# Reshaping an antibody against a Rap1a immunity protein

A loop and the helices flanking it form the surface that this antibody Fv covers on its target, a Rap1a immunity protein domain-containing protein from Aestuariivirga. All structures and effects on binding described here come from computational prediction, not from experiments.

Target sequence: MIRTSRLLSAALFALAGLAPLPASAGTVTGQQLLSLCTANMWGKGHATEAAECMGYVIGVSDTFNCIESDHGFTWDSGRGVSQPAMVASVVQWLQNHPEALQFEAHRVVGAALQAAFPCK

Starting antibody: VH: EVQLVESGGGLVQPGGSLRLSCAASGFTFSNATMHWVRQAPGKGLEWVASIDLYRGVTSYADSVKGRFTISADTSKNTAYLQMNSLRAEDTAVYYCARSSYDDDDDDDDDDDDYGFYWGQGTLVTVSS VL: DIQMTQSPSSLSASVGDRVTITCRASQSIGDDLAWYQQKPGKAPKLLIYSADTLASGVPSRFSGSRSGTDFTLTISSLQPEDFATYYCQQYKNLRTTFGQGTKVEIK

Predicted complex (target, then binder):
């Protein structure tokens, strides 16, 4: 009686334990970031989207440089790149890589800043 | 109070280049969005390009992408449109326009906060 | 791109008439729509923004409304100075687009 219950229970636990957990890394997609960074700013209530765009790009950009990589990306953070230039590079990169709209946005920022502002 | 003055229009041959300027005053330029809109003789309004100075983002109509470049110099409060590889269909009056960043929910001064404010326009003629 | 379909392309009306101009957006734009008046040889002038908000200095005979993706400009009692061409504009994102225009002629 317990023998068959134990084998079925072990099989069910093994299958449940092997099921992949939902991925939670990268809650913002390239498409969502592009939408924030290209939403217009005029009109009541639109300024929040622009601030979210800037905050996301700057926040990710602070996590890596020429010494500390992030997912293999580096960028020259020390050469005085303006915040608008960082955002512009991300938007331009996404416009040239429409297949990346479904990628995690932090990887998009990494690729864009590396392409625009490479380390020597 | 808000003033936009376009300059640099004129007659140019096909394949030529021209740079338009838009001198701005009466508002905070560094967080504005600047636009170029053109109107061919007897035709409607066609958006050409925009630059969002807060985020540094540019955008272009498909008809001009790769040929035209919008830029700005915040130290001179001036927006530019560099037009290369000009074609006859680029013949139009080119208007500079501005819209602005709204960062204050209680700012209900509705005389200039939303929509486009336009310059007088400058004529570009592309002809042999 | 978001296409704006404006109608009619032209109309004739008498002083005192109610005039209605419509624009339809090809997708949702919320309230991100403006109306402009343009007189011959002049730059466009803002009339309405946010679909229904009257711009400063614009006479109260002008009004705007929205139903879904359909937008309407109404002139409640046409005046001689309202002879002009009218354009709608969507500004949902930086790739803003205009309707084709409506020429209003006074009979």
């Amino acid at each position: 009686m317990i023998r068959t219950s134990r084998l079925l229970s072990a099989a069910l636990f093994a299958l449940a334990g092997l099921a992949p957990l939902p991925a939670s890394a990268g809650t913002v997609t390239g498409q969502q970031l592009l939408s924030l960074c290209t939403a217009n700013m005029w009109g009541k209530g639109h300024a929040t989207e622009a601030a979210e765009c800037m905050g996301y790009v700057i926040g990710v950009s602070d996590t890596f440089n020429c010494i500390e990589s992030d997912h293999g990306f580096t960028w020259d953070s020390g050469r005085g790149v303006s915040q608008p230039a960082m955002v512009a590079s991300v938007v331009q990169w996404l416009q040239n890589h429409p297949e990346a709209l479904q990628f995690e946005a932090h990887r998009v920022v990494g690729a864009a800043l590396q392409a625009a502002f490479p380390c020597k | 109070e808000v003033q936009l003055v376009e300059s640099g229009g004129g007659l140019v041959q096909p394949g030529g280049s021209l740079r338009l300027s838009c001198a701005a005053s009466g508002f905070t330029f560094s967080n504005a969005t600047m636009h170029w809109v053109r109107q061919a003789p007897g035709k409607g309004l066609e958006w050409v390009a925009s630059i969002d100075l807060y985020r540094g983002v540019t955008s272009y109509a498909d008809s001009v992408k790769g040929r035209f470049t919008i830029s700005a110099d915040t130290s001179k409060n001036t927006a530019y449109l560099q037009m290369n590889s000009l074609r006859a269909e680029d013949t139009a009056v080119y208007y500079c326009a501005r819209s602005s960043y709204d960062d204050d929910d209680d700012d209900d001064d509705d005389d200039d906060d939303y929509g486009f404010y336009w310059g007088q326009g400058t004529l570009v003629t592309v002809s042999s | 791109d978001i296409q704006m379909t404006q109608s009619p392309s032209s109309l004739s009306a008498s002083v005192g008439d109610r005039v209605t101009i419509t624009c339809r957006a090809s997708q949702s734009i919320g309230d991100d729509l403006a109306w402009y008046q343009q007189k011959p040889g002049k730059a466009p002038k803002l009339l309405i923004y946010s679909a229904d908000t009257l711009a400063s200095g614009v006479p109260s005979r002008f009004s705007g409304s929205r139903s879904g993706t359909d937008f309407t400009l109404t002139i409640s009692s046409l005046q001689p100075e309202d002879f002009a061409t009218y354009y709608c504009q969507q500004y949902k994102n930086l790739r803003t687009t205009f309707g084709q225009g409506t020429k209003v002629e006074i009979k």

Numbering runs sequentially along each chain. The target loop spans Ala39 to Lys44, with Trp42 lying against both antibody chains. Each mutant is made from the running best and compared with it.

## CDR-H2 and the base of the target loop

The first mutant has glycine in place of heavy-chain Arg55, phenylalanine in place of light-chain Tyr91 and serine in place of light-chain Leu94. The predicted effect is negative. Arg55, in CDR-H2, normally hydrogen-bonds to the backbone of target Leu36, Cys37 and Ala39, while the two CDR-L3 residues touch target Thr38, Asn40 and Trp42. No reliable pose emerges, perhaps because glycine cannot supply arginine's bonds.

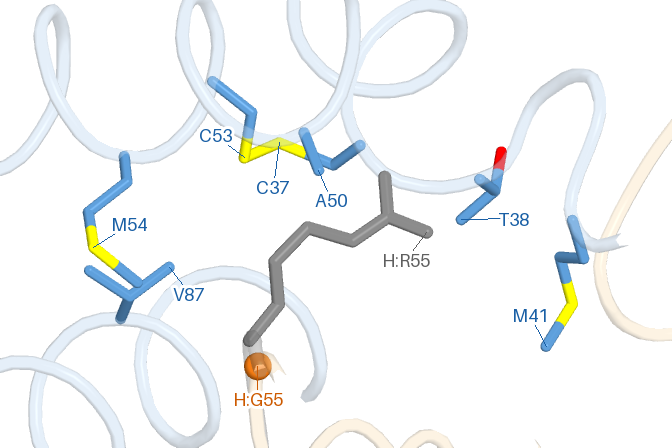
Glycine in place of heavy-chain Arg55 near target Cys37 and Met54, with the old side chain gray, the new orange and target residues blue. Dashes in these pictures mark polar contacts in a single prediction; only those that persist from model to model count as bonds in the text.

Valine in place of heavy-chain Thr33, methionine in place of Arg55 and alanine in place of Tyr114 are computed to be unfavorable. Thr33 in CDR-H1 and Tyr114 in CDR-H3 both rest on target Trp42 beforehand. Methionine is long but lacks arginine's hydrogen-bond donors, a possible reason the pose becomes uncertain.

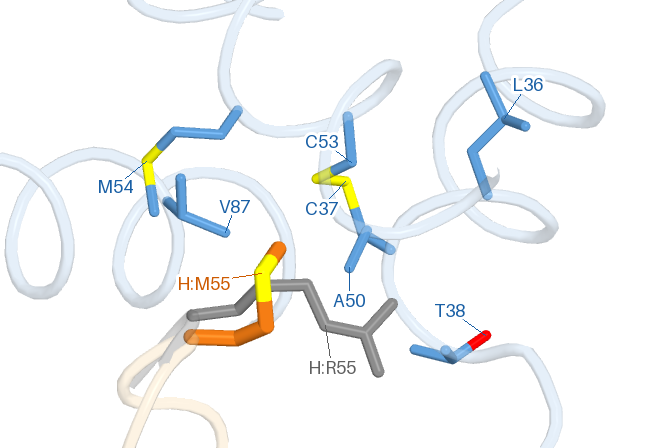
Methionine in place of heavy-chain Arg55, near target Leu36, Cys37 and Ala50.

Tyrosine in place of heavy-chain Arg55, with glutamate in place of Tyr101, is predicted to diminish binding. In CDR-H3, Tyr101 covers target Met41 and Ala47, nonpolar partners that probably suit a charge poorly. With no dependable pose, neither substitution can be singled out.

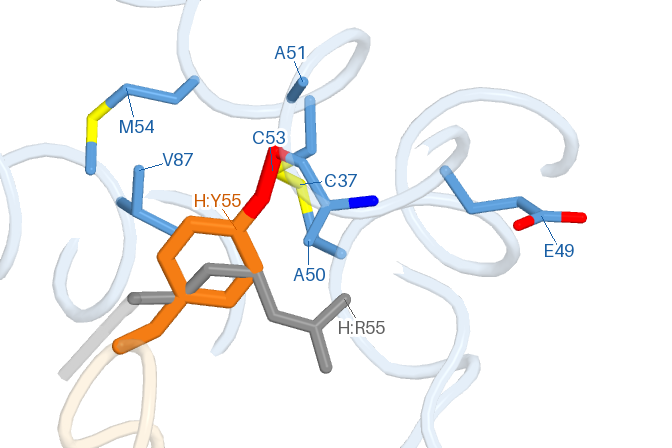
Tyrosine in place of heavy-chain Arg55, near target Cys37, Ala50 and Met54.

## The heavy chain around target Met41 and Trp42

Aspartate in place of both heavy-chain Ser99 and Tyr114 is predicted to boost binding greatly. Asp99 keeps serine's contact with target Trp42 and adds a hydrogen bond to Asn40, whose amide suits a carboxylate. Asp114 gives up tyrosine's packing along target Trp42 to Lys44. The tryptophan trades some packing for hydrogen bonds with heavy-chain Thr33 and the backbones of Tyr101 and Asp102, suggesting that it settles differently. This mutant becomes the running best.

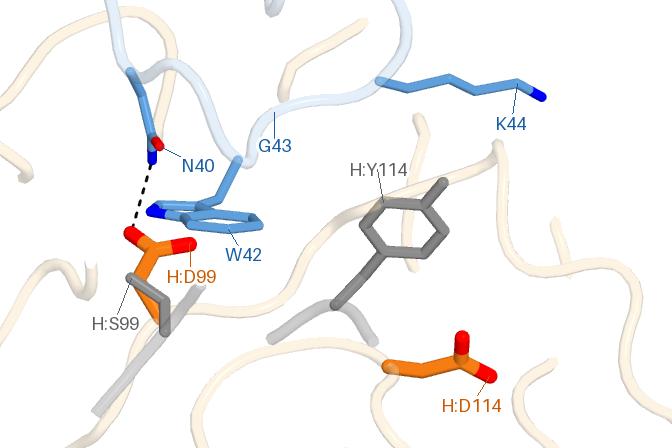
Aspartates in place of heavy-chain Ser99 and Tyr114, with target Asn40 and Trp42.

Tryptophan in place of heavy-chain Tyr54 and leucine in place of Asp103 are predicted to destabilize the complex severely. The larger CDR-H2 ring retains target Met41, Ala50 and Met54 and adds Ala51. In CDR-H3, position 103 moves from target Lys44 to Trp42, and Tyr101 loses its backbone bond. That loss, or removing an acid beside a lysine, may outweigh the added packing.

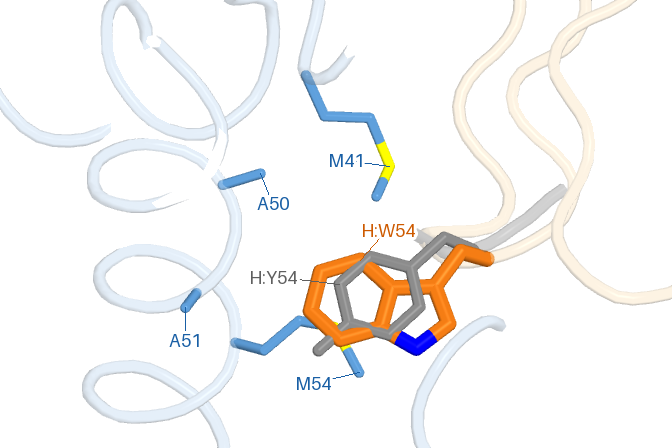
Tryptophan in place of heavy-chain Tyr54, with target Met41, Ala50, Ala51 and Met54.

With proline in place of heavy-chain Tyr101 and serine in place of Gly115, the predicted effect is positive. Proline exchanges the backbone bond to target Trp42 for packing on Met41, and may stiffen CDR-H3. Serine grazes Trp42, where glycine had no stable contact. The tryptophan loses its bonds to heavy-chain Thr33 and Asp102 but gains one to Asp114, plus packing against heavy-chain Phe116 and light-chain Ala34. Both substitutions carry forward.

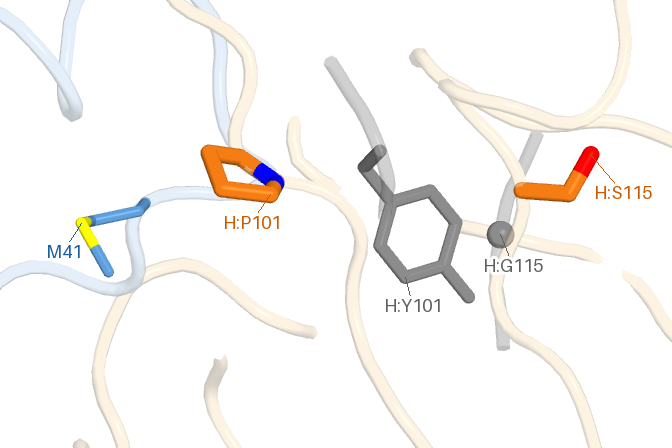
Proline and serine in place of heavy-chain Tyr101 and Gly115, with target Met41 and the old binder overlaid on the new pose.

## The helical face and the walls around the loop

Methionine in place of heavy-chain Val57, serine in place of heavy-chain Asp102 and leucine in place of light-chain Ala34 are predicted to be very harmful. Val57 in CDR-H2 meets target Val91, Ala34 in CDR-L1 meets Trp42, and Asp102 has no steady partner. The mutant cannot be placed confidently; bulkier side chains may crowd the two existing contacts.

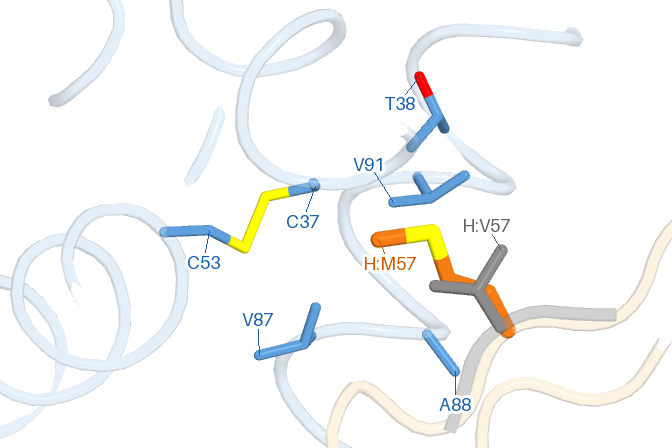
Methionine in place of heavy-chain Val57, overlaid on the earlier pose near target Val87 and Val91.

Methionine in place of heavy-chain Arg55, combined with valine in place of Phe116, is computed to be strongly unfavorable. The pair removes arginine's hydrogen-bonding group and a CDR-H3 ring that lies against target Trp42. Either loss could explain why no trustworthy pose remains.

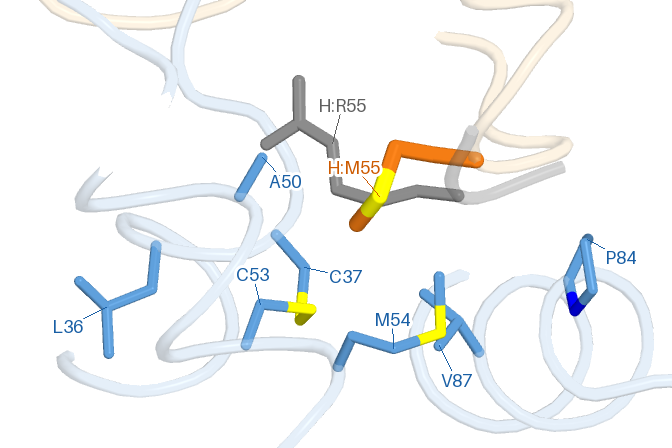
Methionine in place of heavy-chain Arg55, near target Leu36, Cys37 and Val87.

Glutamate in place of heavy-chain Gly56 and methionine in place of light-chain Tyr91 are predicted to diminish binding sharply. Gly56, in CDR-H2, skims target Pro84 and Ala88, possibly leaving little room for a side chain. Tyr91 offers Trp42 a flat ring that methionine cannot copy. The resulting pose is too uncertain to interpret.

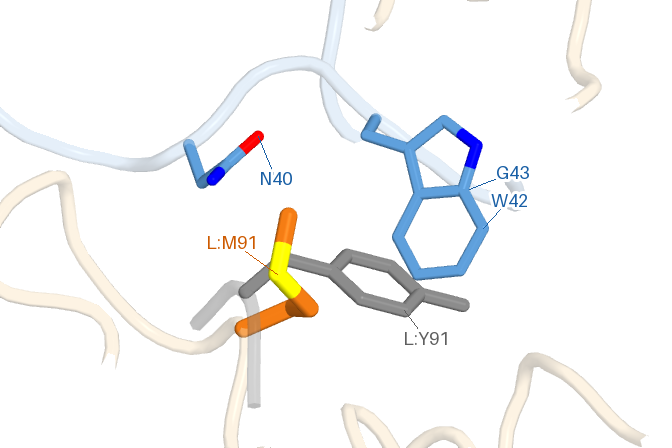
Methionine in place of light-chain Tyr91, near target Asn40, Trp42 and Gly43.

For isoleucine in place of heavy-chain Tyr54, threonine in place of heavy-chain Asp102 and valine in place of light-chain Tyr49, the predicted effect is strongly negative. Isoleucine keeps target Met41 but loses Ala50 and Met54. Thr102 gains a bond to the backbone of target Gly43, and Val49, in the framework, still touches Trp42. Reduced coverage of the helix is a plausible cost.

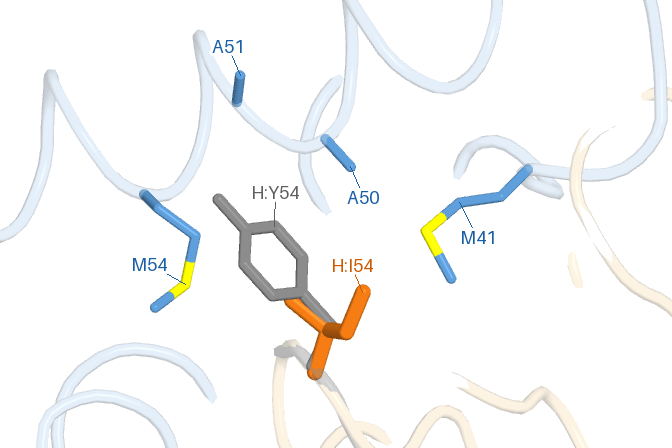
Isoleucine in place of heavy-chain Tyr54, with target Met41, Ala50 and Met54.

Tyrosine in place of light-chain Asn93 and leucine in place of Thr96, both in CDR-L3, are predicted to be harmless but bring no gain. Tyrosine rests on target Ala39, where asparagine brushed Thr38 to Asn40. Leucine just reaches Asn40, which threonine did not. The running best stays unchanged.

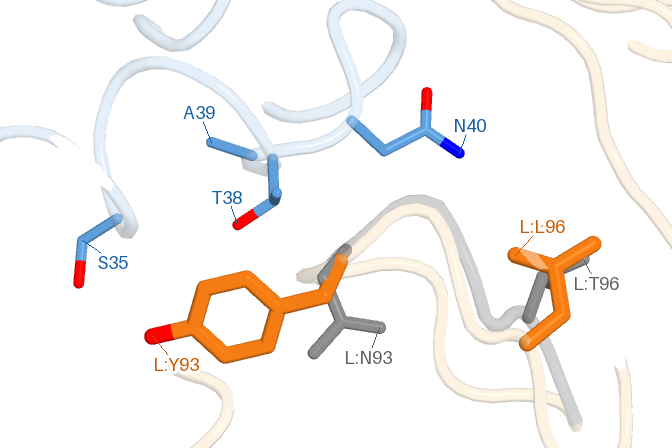
Tyrosine and leucine in place of light-chain Asn93 and Thr96, near target Ala39 and Asn40.

Arginine in place of heavy-chain Tyr54 and phenylalanine in place of Gly56 are predicted to destabilize the complex greatly. No convincing pose appears. A charge probably fits poorly on target Met41, Ala50 and Met54, and a ring may crowd Pro84 and Ala88.

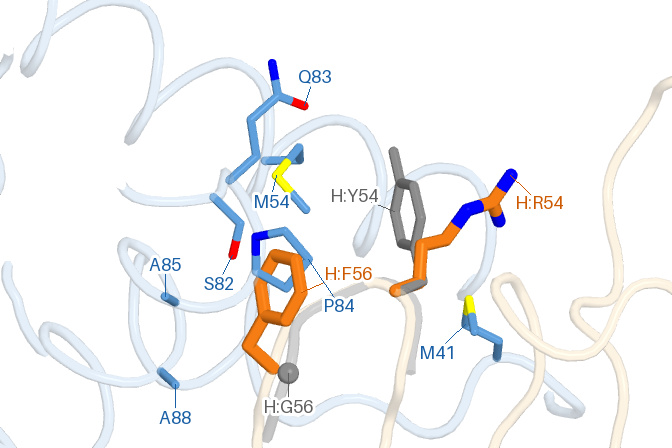
Arginine and phenylalanine in place of heavy-chain Tyr54 and Gly56, overlaid on the earlier pose near target Met54 and Pro84.

## Both chains along the target loop

Valine in place of light-chain Tyr49 and methionine in place of Gln89 are computed to be unfavorable. Valine maintains contact with target Trp42, and methionine, in CDR-L3, packs against it where glutamine only grazed it. However, heavy-chain Asp99 loses its bond to target Asn40, which may matter more.

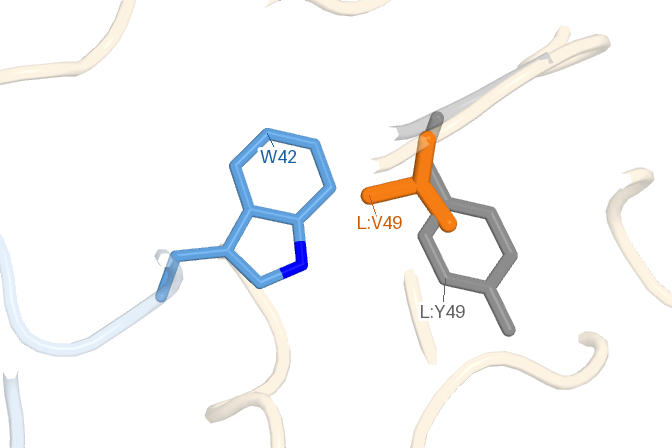
Valine in place of light-chain Tyr49, beside target Trp42.

Asparagine in place of heavy-chain Asp102, phenylalanine in place of heavy-chain Asp104 and leucine in place of light-chain Thr96 are predicted to stabilize the complex. None of the old residues has a steady contact. Asn102 now bonds to the backbone of target Met41 and Trp42, while Phe104 covers Ala47 and Thr48. Leu96 merely brushes Asn40, so the CDR-H3 pair is the likelier source of the gain, though neither is tested alone. All three enter the running best.

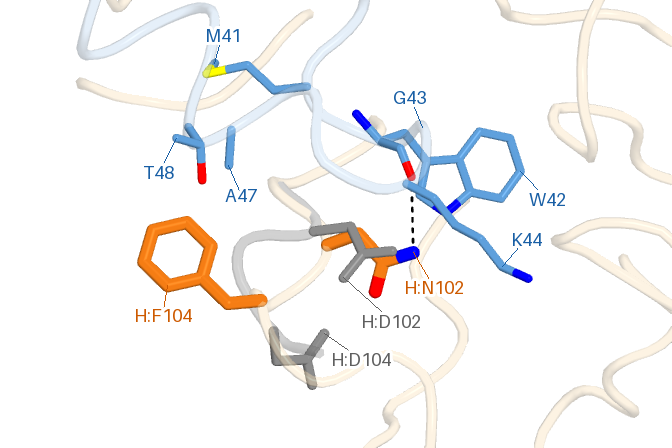
Asparagine and phenylalanine in place of heavy-chain Asp102 and Asp104, with target Met41, Trp42, Ala47 and Thr48.

Glycine in place of heavy-chain Thr33, proline in place of light-chain Lys92 and tyrosine in place of light-chain Asn93 are predicted to be harmful. Glycine drops a faint contact with target Met41. Both CDR-L3 positions lose hydrogen bonds to target Asn40, for which Tyr93's packing and a new bond from light-chain Tyr91 apparently do not compensate.

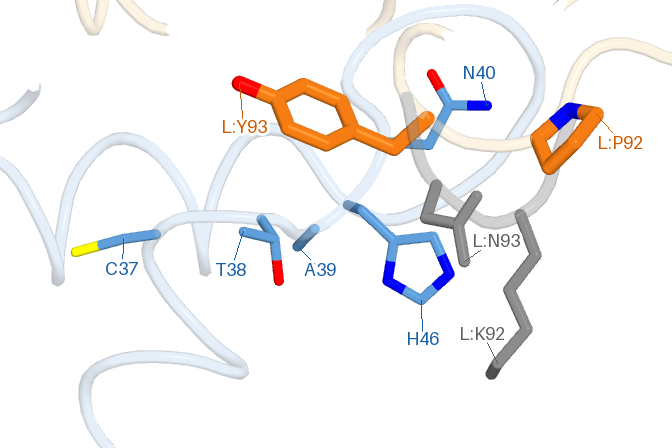
Proline and tyrosine in place of light-chain Lys92 and Asn93, near target Thr38 and Asn40.

Methionine in place of heavy-chain Arg55, serine in place of heavy-chain Asp99 and tyrosine in place of light-chain Asn93 are predicted to diminish binding heavily. Methionine touches target Ala50 and Met54 but makes none of arginine's bonds. Positions 99 and 93 lose their bonds to target Asn40, and heavy-chain Tyr54 loses its packing. New bonds from heavy-chain Asp103 and light-chain Tyr91 seem insufficient to offset this.

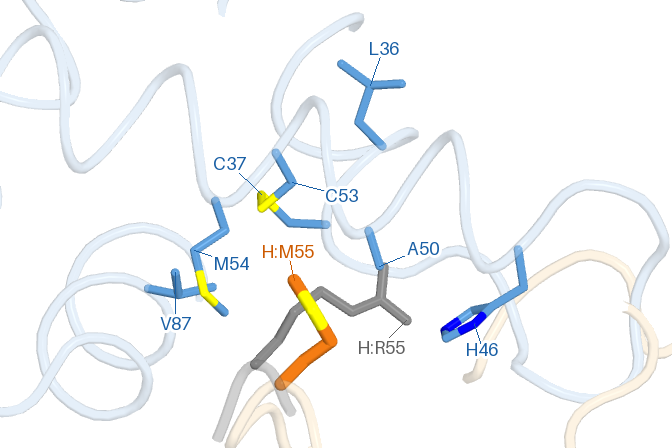
Methionine in place of heavy-chain Arg55, near target Cys37, Ala50 and Met54.

## The whole interface

The best design overall carries heavy-chain Asp99, Pro101, Asn102, Phe104, Asp114 and Ser115, plus light-chain Leu96. It is predicted to bind far better than the start, with a confidently modelled interface.

Final antibody: VH: EVQLVESGGGLVQPGGSLRLSCAASGFTFSNATMHWVRQAPGKGLEWVASIDLYRGVTSYADSVKGRFTISADTSKNTAYLQMNSLRAEDTAVYYCARDSPNDFDDDDDDDDDDSFYWGQGTLVTVSS VL: DIQMTQSPSSLSASVGDRVTITCRASQSIGDDLAWYQQKPGKAPKLLIYSADTLASGVPSRFSGSRSGTDFTLTISSLQPEDFATYYCQQYKNLRLTFGQGTKVEIK

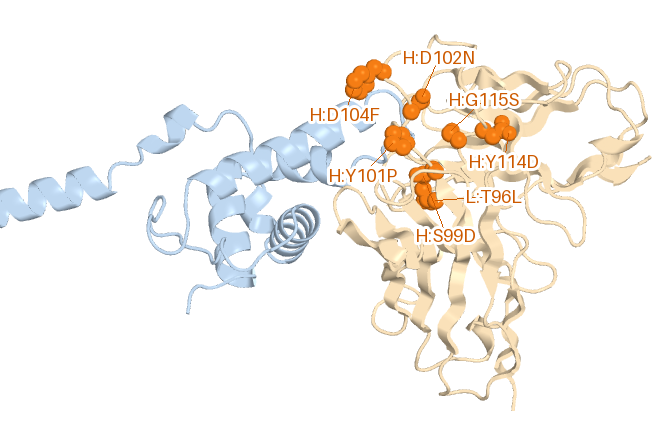
The final complex, with the target pale blue, the binder pale orange and side chains that differ from the start as orange spheres.

Because substitutions come in groups, individual preferences remain inferences. Against the target's helices, the predictions favor heavy-chain Arg55 bonding to the backbone of target Leu36, Cys37 and Ala39. They also favor heavy-chain Tyr54 across the nonpolar patch, small residues at 56 and 57, and Phe104 over target Ala47 and Thr48.

Along the loop, they favor enclosing target Trp42 with heavy-chain Phe116 and Ser115 and light-chain Tyr49, Tyr91 and a small Ala34. Heavy-chain Pro101 covers target Met41, and Asn102 bonds to the loop backbone. Target Asn40 is best served by hydrogen bonds from heavy-chain Asp99 and the CDR-L3 backbone, while light-chain Asp31 and Asp32 engage target Lys44.

The predictions argue against replacing heavy-chain Arg55 or Tyr54, enlarging Gly56, shrinking the rings around target Trp42, or trading bonds to target Asn40 for extra packing.